# Mutations in a minibinder against a cyclic nucleotide-binding domain-containing protein

Target, a cyclic nucleotide-binding domain-containing protein from Alphaproteobacteria: MSISVLARQLMSQEIFRGLSPLQLTEIVRQSERIVYGPGETIVEAGAAGDAAVLIVAGDAVRFLDDEPAAGLNAQAIGTGSLLSELAMLVEHEHGATVVAHTTVRALRITRAGLHAQMLDDPDLAGHFVDRITERLNRVADELRRIDHALLVTEGVPAPA

Starting minibinder, 63 residues: MKEFLEIYLEKSEDGSSEGPVLRIRTNSEKVKKTIVDKMSQYNVKITVKKVNGIYEIYIRPLR

This is the structural model for those sequences.
């Protein structure tokens, strides 16, 4: 898959939206291409993350709790999914385990590479700090909404 | 001196914010200025201090 195709796939991700074609191309050029076989772990819960992982092709499964053997809280993950996007920006432990179901082609966007690029391109640093902050605001809003729901016992989050 | 950039996500334990705190460390004046200028347009609390040539930037989401 060419650099230009991968750059367009990055552009579809909210965290990369608004970056120039040149900025996206450089991110792809500094990223690692990797292939996972069926059953291989792509990200492991509790491990220190050092990269985000973009699924370029293939299928994976995310286990959302401590019971991956039971499979009750498994989530299908497919092409175009960006795993652990915070790990490419900040030191962060993975919250869930993701395992390849088929052969998976992926792009690993490392924190070290992205931070080096941000030092050379301060506008890129501003972009990602803005995106992290926006994500943190969404998390804070969700926690506040959950607190209201628990206080009213039946709390129904307004979906829109 | 070699430039560096570190970004940490920290939990707030003091009650001044309802969410995690973004902590940025850099010795790059260009990176520091760009981050502060960009984030000043949002409803966030920004604290900047400089210790031994290193900028520490704290951004606390308020919403």
């Amino acid at each position: 898959m060419s650099i230009s195709v991968l750059a367009r796939q990055l552009m579809s991700q909210e965290i990369f939206r608004g970056l120039s074609p040149l900025q996206l191309t450089e991110i792809v050029r500094q990223s690692e291409r990797i292939v996972y076989g069926p059953g291989e772990t792509i990200v492991e819960a509790g491990a220190a993350g050092d990269a985000a992982v973009l699924i370029v092709a293939g299928d994976a499964v995310r286990f959302l709790d401590d019971e991956p053997a039971a499979g009750l809280n498994a989530q299908a993950i497919g092409t175009g999914s960006l795993l652990s996007e915070l790990a490419m920006l900040v030191e962060h432990e993975h919250g869930a385990t993701v395992v390849a179901h088929t052969t998976v082609r992926a792009l690993r966007i490392t924190r070290a590479g992205l931070h080096a690029q941000m030092l050379d391109d301060p506008d890129l640093a501003g972009h990602f700090v803005d995106r992290i902050t926006e994500r943190l605001n969404r998390v804070a809003d969700e926690l506040r909404r959950i607190d209201h729901a628990l206080l009213v016992t039946e709390g129904v989050p307004a979906p829109a | 001196m070699k430039e560096f950039l570190e970004i940490y996500l920290e939990k707030s334990e003091d009650g001044s914010s309802e969410g995690p705190v973004l902590r940025i460390r850099t010795n790059s004046e260009k990176v520091k200025k760009t981050i502060v200028d960009k984030m000043s347009q949002y409803n966030v609390k920004i604290t900047v201090k400089k210790v031994n040539g290193i900028y520490e930037i704290y951004i606390r989401p308020l919403r």

The target site was mostly helical, bordered by a loop carrying V90 and E91. The binder's first two strands lay against this loop and target H115, M118, L119, V129, I132 and L136. Its first helix ran from target L119 and P122 toward the more polar D130 and T133.

All structures and outcomes below were computational predictions of binding, and none was measured. Each trial mutated the parent, meaning the best design so far, and was compared with it. Mutated positions always belong to the binder.

## The first helix and the rim of the interface

Trial 1 combined E18Q and I35Y, and predicted affinity decreased sharply. Binder I35 had rested on target V129, while loop residue E18 only grazed target A140 and R144. The variant could not be placed reliably on the target. A bulky tyrosine may have crowded the helix contact, although its effect was not separated from that of E18Q.

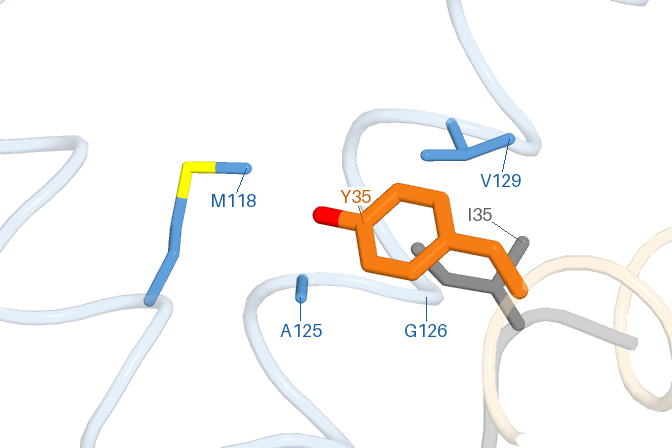
Binder I35Y near target M118, A125, G126 and V129, with the old side chain in gray, the new one in orange and target residues in blue. Dashes in these pictures mark polar contacts in a single prediction; the discussion ignores those that don't recur across predictions.

Trial 2, Y8L with K30M, gave a predicted loss. Binder position 8 still lay against target E91, and position 30 remained at the fringe of target P122. These unchanged contacts did not explain the result.

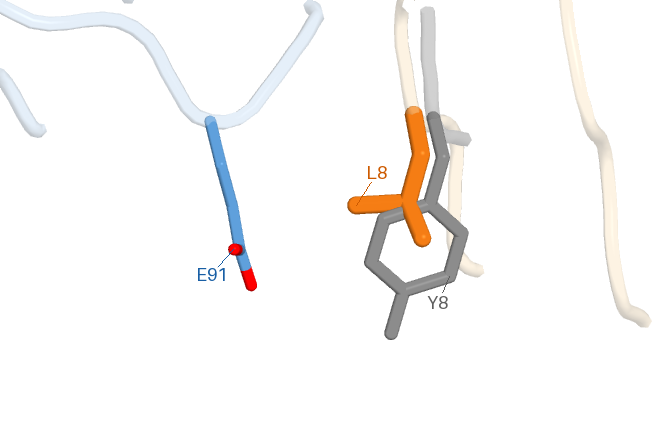
Binder Y8L beside target E91.

In trial 3, E3F and G19A weakened the modelled interaction. Phenylalanine met target L119 as the glutamate had, and alanine added a contact with target A140 that glycine had lacked. Added nonpolar surface was therefore not enough, perhaps because the loop depended on the backbone freedom of glycine.

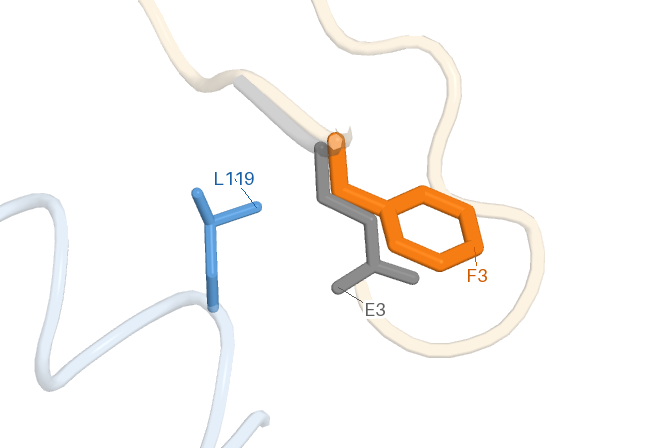
Binder E3F beside target L119.

Trial 4 paired E18I with I35L and produced a large predicted loss. No dependable binding arrangement emerged to show whether leucine could replace isoleucine against target V129. The two are equal in size but branch differently, so shape may matter here. As in trial 1, however, the loss of binder E18 near target R144 was another possible cause.

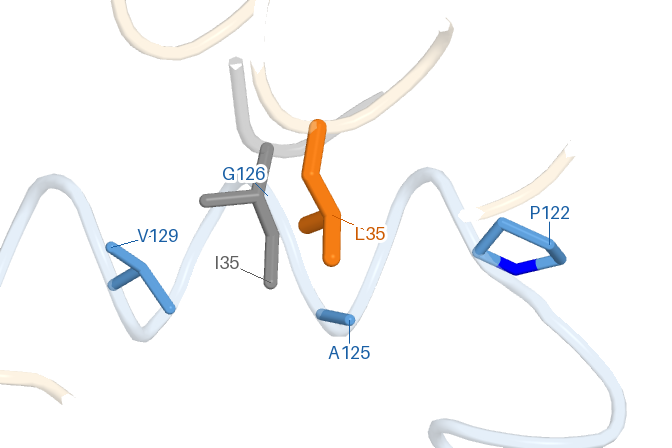
Binder I35L, overlaid on the parent's pose, near target P122, A125, G126 and V129.

Trial 5 introduced S28A and T34I, and predicted affinity was lower. Binder position 28 still brushed target L119, and position 34 still sat on target P122, so the contacts offered no explanation. Both mutations removed hydroxyl groups, which might have supported the binder's own helix.

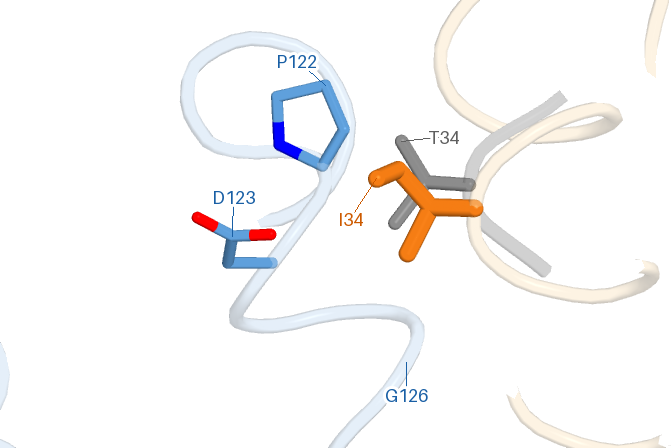
Binder T34I near target P122, D123 and G126.

In trial 6, Q41K and V44H increased predicted affinity. Neither new side chain held a steady target contact, and the marginal contact of binder V44 with target T133 disappeared. Elsewhere, the backbone of binder L62 gained a hydrogen bond to target N137, suggesting an indirect effect on how the binder settled. This variant replaced the starting design as the parent.

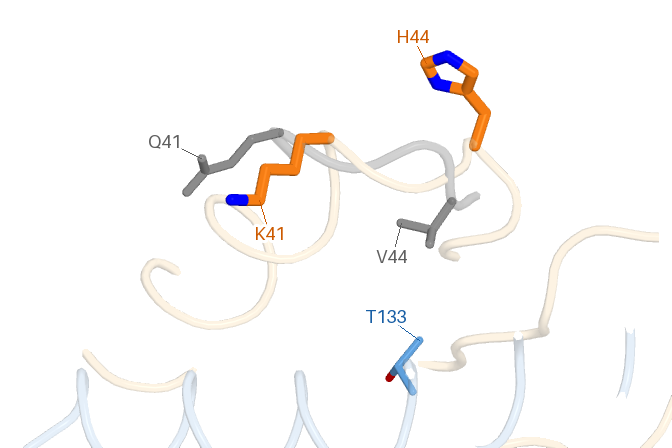
Binder V44H and Q41K, shown with target T133.

## The strands and the hydrophobic patch

Trial 7 combined I7L, L9P and Y42F, and the modelled interaction became much weaker. In the parent, I7 had contacted target V90 and H115, L9 target V90 and L136, and Y42 target D130. The variant's placement was too uncertain to assign contacts. Proline lacks the backbone NH used in strand pairing, making L9P a plausible but unisolated cause.

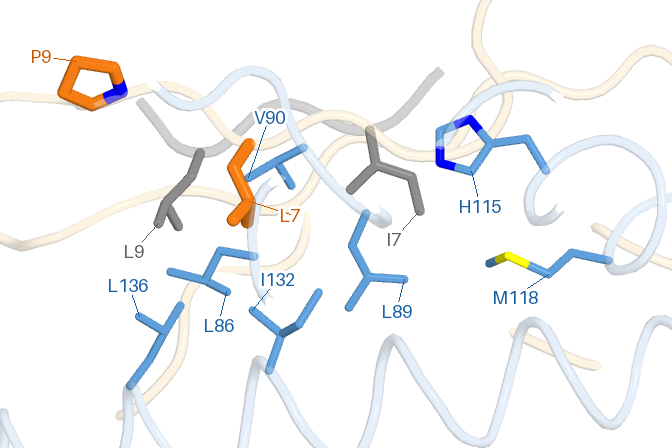
Binder I7L and L9P, overlaid on the parent's pose, with target residues including V90, H115, I132 and L136.

Trial 8, L9F with L62E, left predicted affinity essentially unchanged. Phenylalanine kept the contacts with target V90 and L136 and also reached L86 and I132. Binder position 62 lost its backbone hydrogen bond to target N137, and binder P61 shifted from target A140 to T133. Broader hydrophobic packing may have been offset by these changes, and neither mutation was kept.

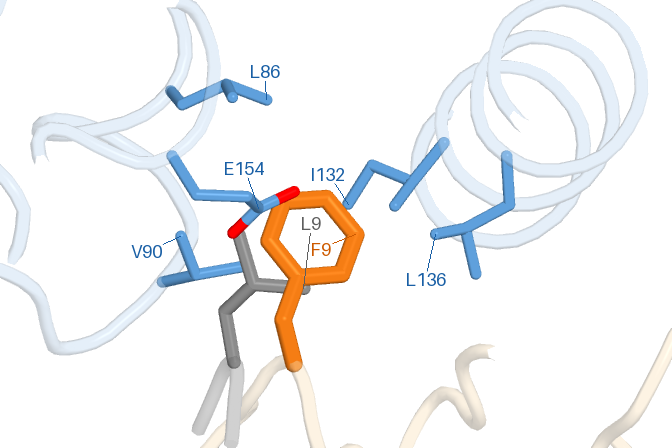
Binder L9F among target residues including L86, V90, I132 and L136.

In trial 9, E3D, L5V and L9Y lowered predicted affinity greatly. Binder positions 3 and 5 kept their partners despite shorter side chains, but Y9 touched target L136 without V90. Binder P61 also left target A140, and L62 lost its bond to target N137. The tyrosine hydroxyl may have suited this nonpolar patch poorly, though the other mutations could have contributed.

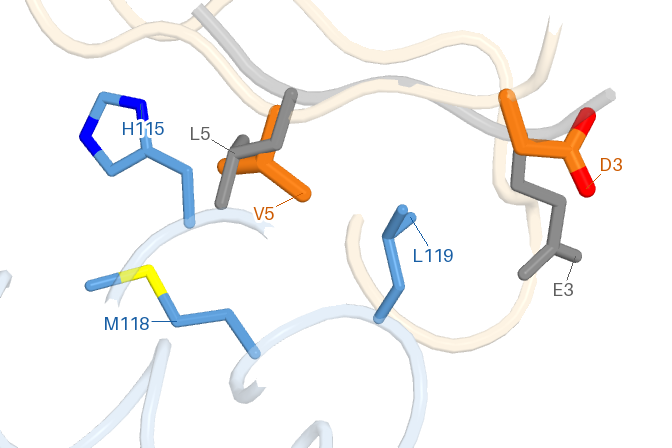
Binder L5V and E3D near target H115, M118 and L119.

Trial 10 introduced E3D, I7V and S28N, with no appreciable predicted change. Valine preserved the contacts with target V90 and H115, suggesting tolerance for a smaller hydrophobic residue. Binder position 3 loosened from target L119, and position 28 stayed peripheral. Binder K30 settled on target P122, while binder R63 approached the similarly charged target R144. The parent was retained.

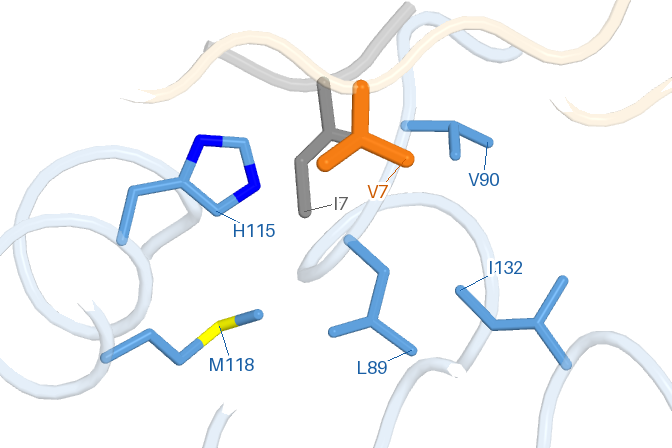
Binder I7V among target L89, V90, H115, M118 and I132.

With Y8W and L9F in trial 11, the modelled interaction stayed about as strong. Tryptophan only skimmed target V90, as the parent's tyrosine had, while F9 again added target L86 and I132. Binder K30 gained packing with target P122, and the L62 backbone bonded to target R144. As in trial 8, broader contact at position 9 brought no net predicted gain, and the parent stood.

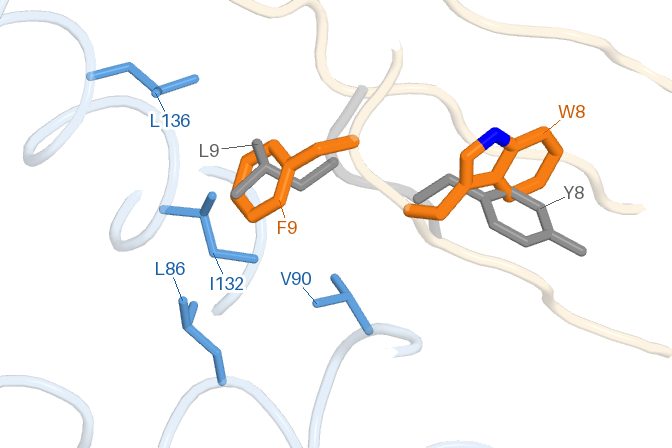
Binder L9F and Y8W near target L86, V90, I132 and L136.

Trial 12 combined E3F, L5A and I24Y and gave a steep predicted loss, with no reliable bound structure. In the parent, L5 had covered target M118 and L119, E3 had touched target L119, and I24 had met target V129. Alanine may have left a gap while tyrosine crowded the packing nearby, but the effects could not be separated.

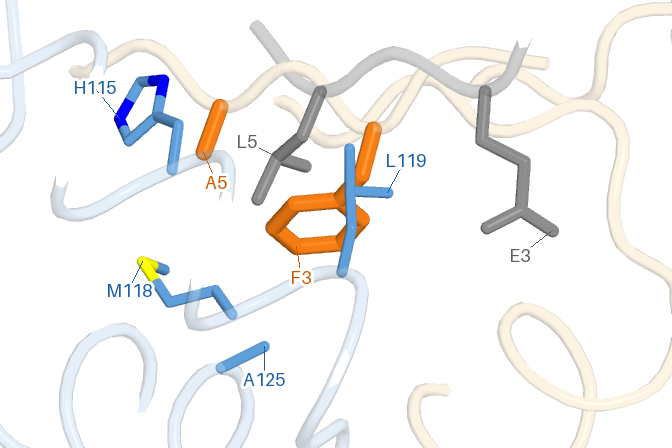
Binder L5A and E3F, overlaid on the parent's pose, near target H115, M118, L119 and A125.

## The surface around target D130

Trial 13 paired I7M with M39Q, and predicted affinity was higher. Methionine at position 7 kept the contacts with target V90 and H115. Binder M39 had simply lain against target V129, D130 and T133, whereas glutamine hydrogen-bonded to the latter two, so an amide plausibly matched this polar surface better.

Binder K38 also gained a salt bridge to target D130, Y42 a hydrogen bond to target E134, and Y8 contact with target E91. Binder P61 and L62 lost their contacts with target A140 and N137, respectively. Both mutations entered the parent, with their individual shares unresolved.

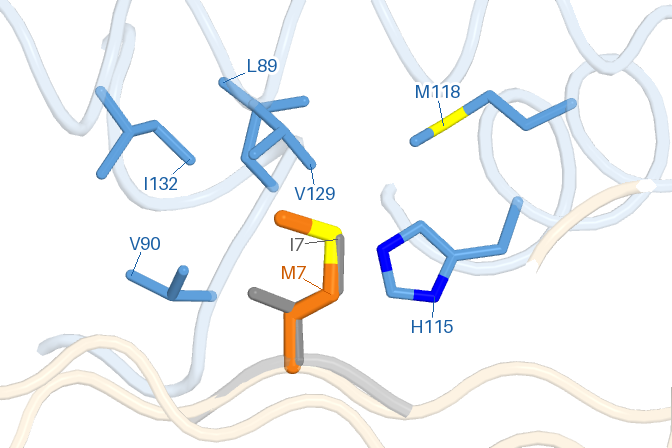
Binder I7M among target L89, V90, H115, M118, V129 and I132.

In trial 14, K38R, Y42F and H44V strengthened the modelled interaction. Arginine, with its multiple hydrogen-bond donors, kept the salt bridge to target D130 and added a bond to the backbone of target G126. Phenylalanine gave up the hydrogen bond to target E134 but lay across D130, T133 and E134. The return to valine at position 44 removed a bond that histidine had by then formed with target N137.

Binder K41 also formed a salt bridge with target D130, and binder E18 met target A140 while nearing the acidic D147. Binder L22 and Q39 lost contact with target V129. Better pairing around D130 may have outweighed the losses, and all three mutations were carried forward.

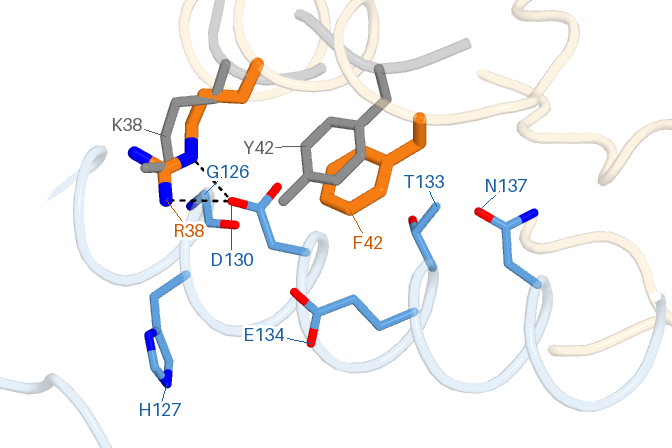
Binder K38R and Y42F near target G126, H127, D130, T133, E134 and N137.

## The strand edge at target H115

Trial 15 introduced L5E, Q39H and L62I, and predicted affinity decreased. Binder position 5 lost its backbone hydrogen bond to target H115 and its packing against H115, M118 and L119, consistent with a charge being poorly suited to that largely nonpolar surface. Histidine at position 39 lost the bonds to target D130 and T133, and binder Y8 left target E91. A new backbone bond from I62 to target R144 apparently did not compensate.

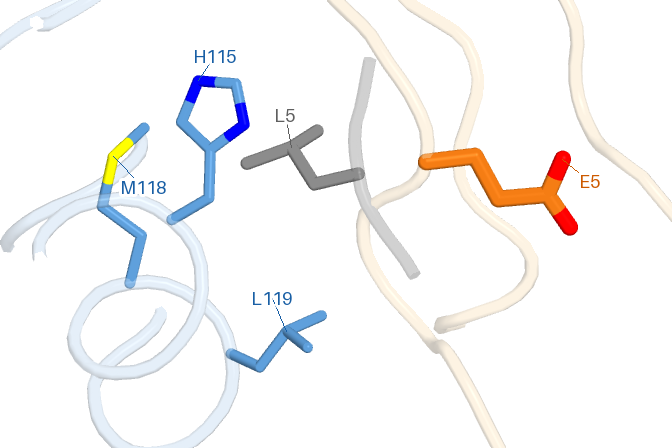
Binder L5E near target H115, M118 and L119.

Trial 16, combining L5H, E6P and L22A, brought a predicted loss. Binder H5 retained only a glancing contact with target H115, and A22 scarcely reached target I132, where leucine had packed. Binder P6 replaced Y8 against target E91, and E18 left target A140. Binder F4 moved onto target H115 and M118, and M7 reached target I132, but this rearrangement seemingly could not replace the two leucines. Proline may also have disturbed the strand.

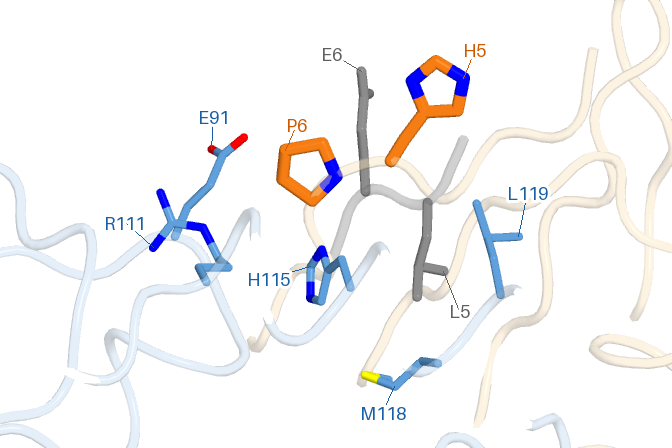
Binder L5H and E6P near target E91, R111, H115, M118 and L119.

## The whole interface

The best design came from trial 14 and had far higher predicted affinity than the start, with a confidently modelled interface. It carried I7M, K38R, M39Q, Q41K and Y42F, position 44 having reverted to valine.

Final sequence: MKEFLEMYLEKSEDGSSEGPVLRIRTNSEKVKKTIVDRQSKFNVKITVKKVNGIYEIYIRPLR

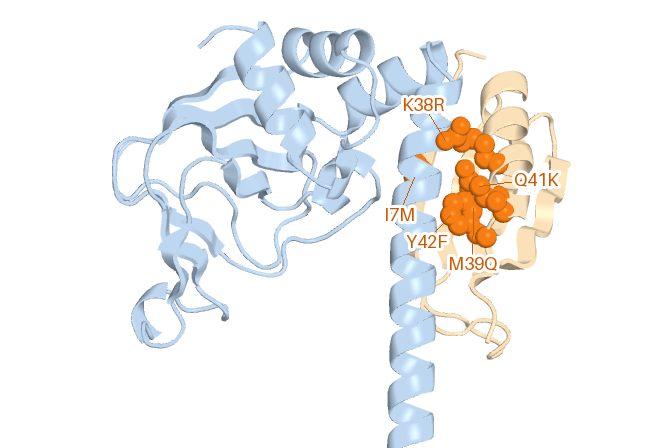
The final complex, with the target in pale blue, the binder in pale orange and side chains that differ from the start as orange spheres.

The predictions favored a binder that met the target's nonpolar patch with fitted hydrophobic side chains. Binder L5 covered target M118 and L119 and bonded through its backbone to H115. Binder M7 and L9 flanked target V90, L22 met target I132, and I24 and I35 met target V129. Around target D130, they favored positive charge at binder positions 38 and 41, a hydrogen-bonding amide at 39 and an aromatic ring at 42, although these preferences were inferred from combined mutations.

The predictions disfavored variants with smaller or polar residues at binder position 5, proline in the first strand, alanine at 22, tyrosine at 9 or 24, or joint replacement of E18 and I35. Extra hydrophobicity at the rim brought no predicted benefit. The favored pattern preserved the hydrophobic contacts while supplying salt bridges to target D130 and hydrogen bonds to it and its neighbors G126 and T133.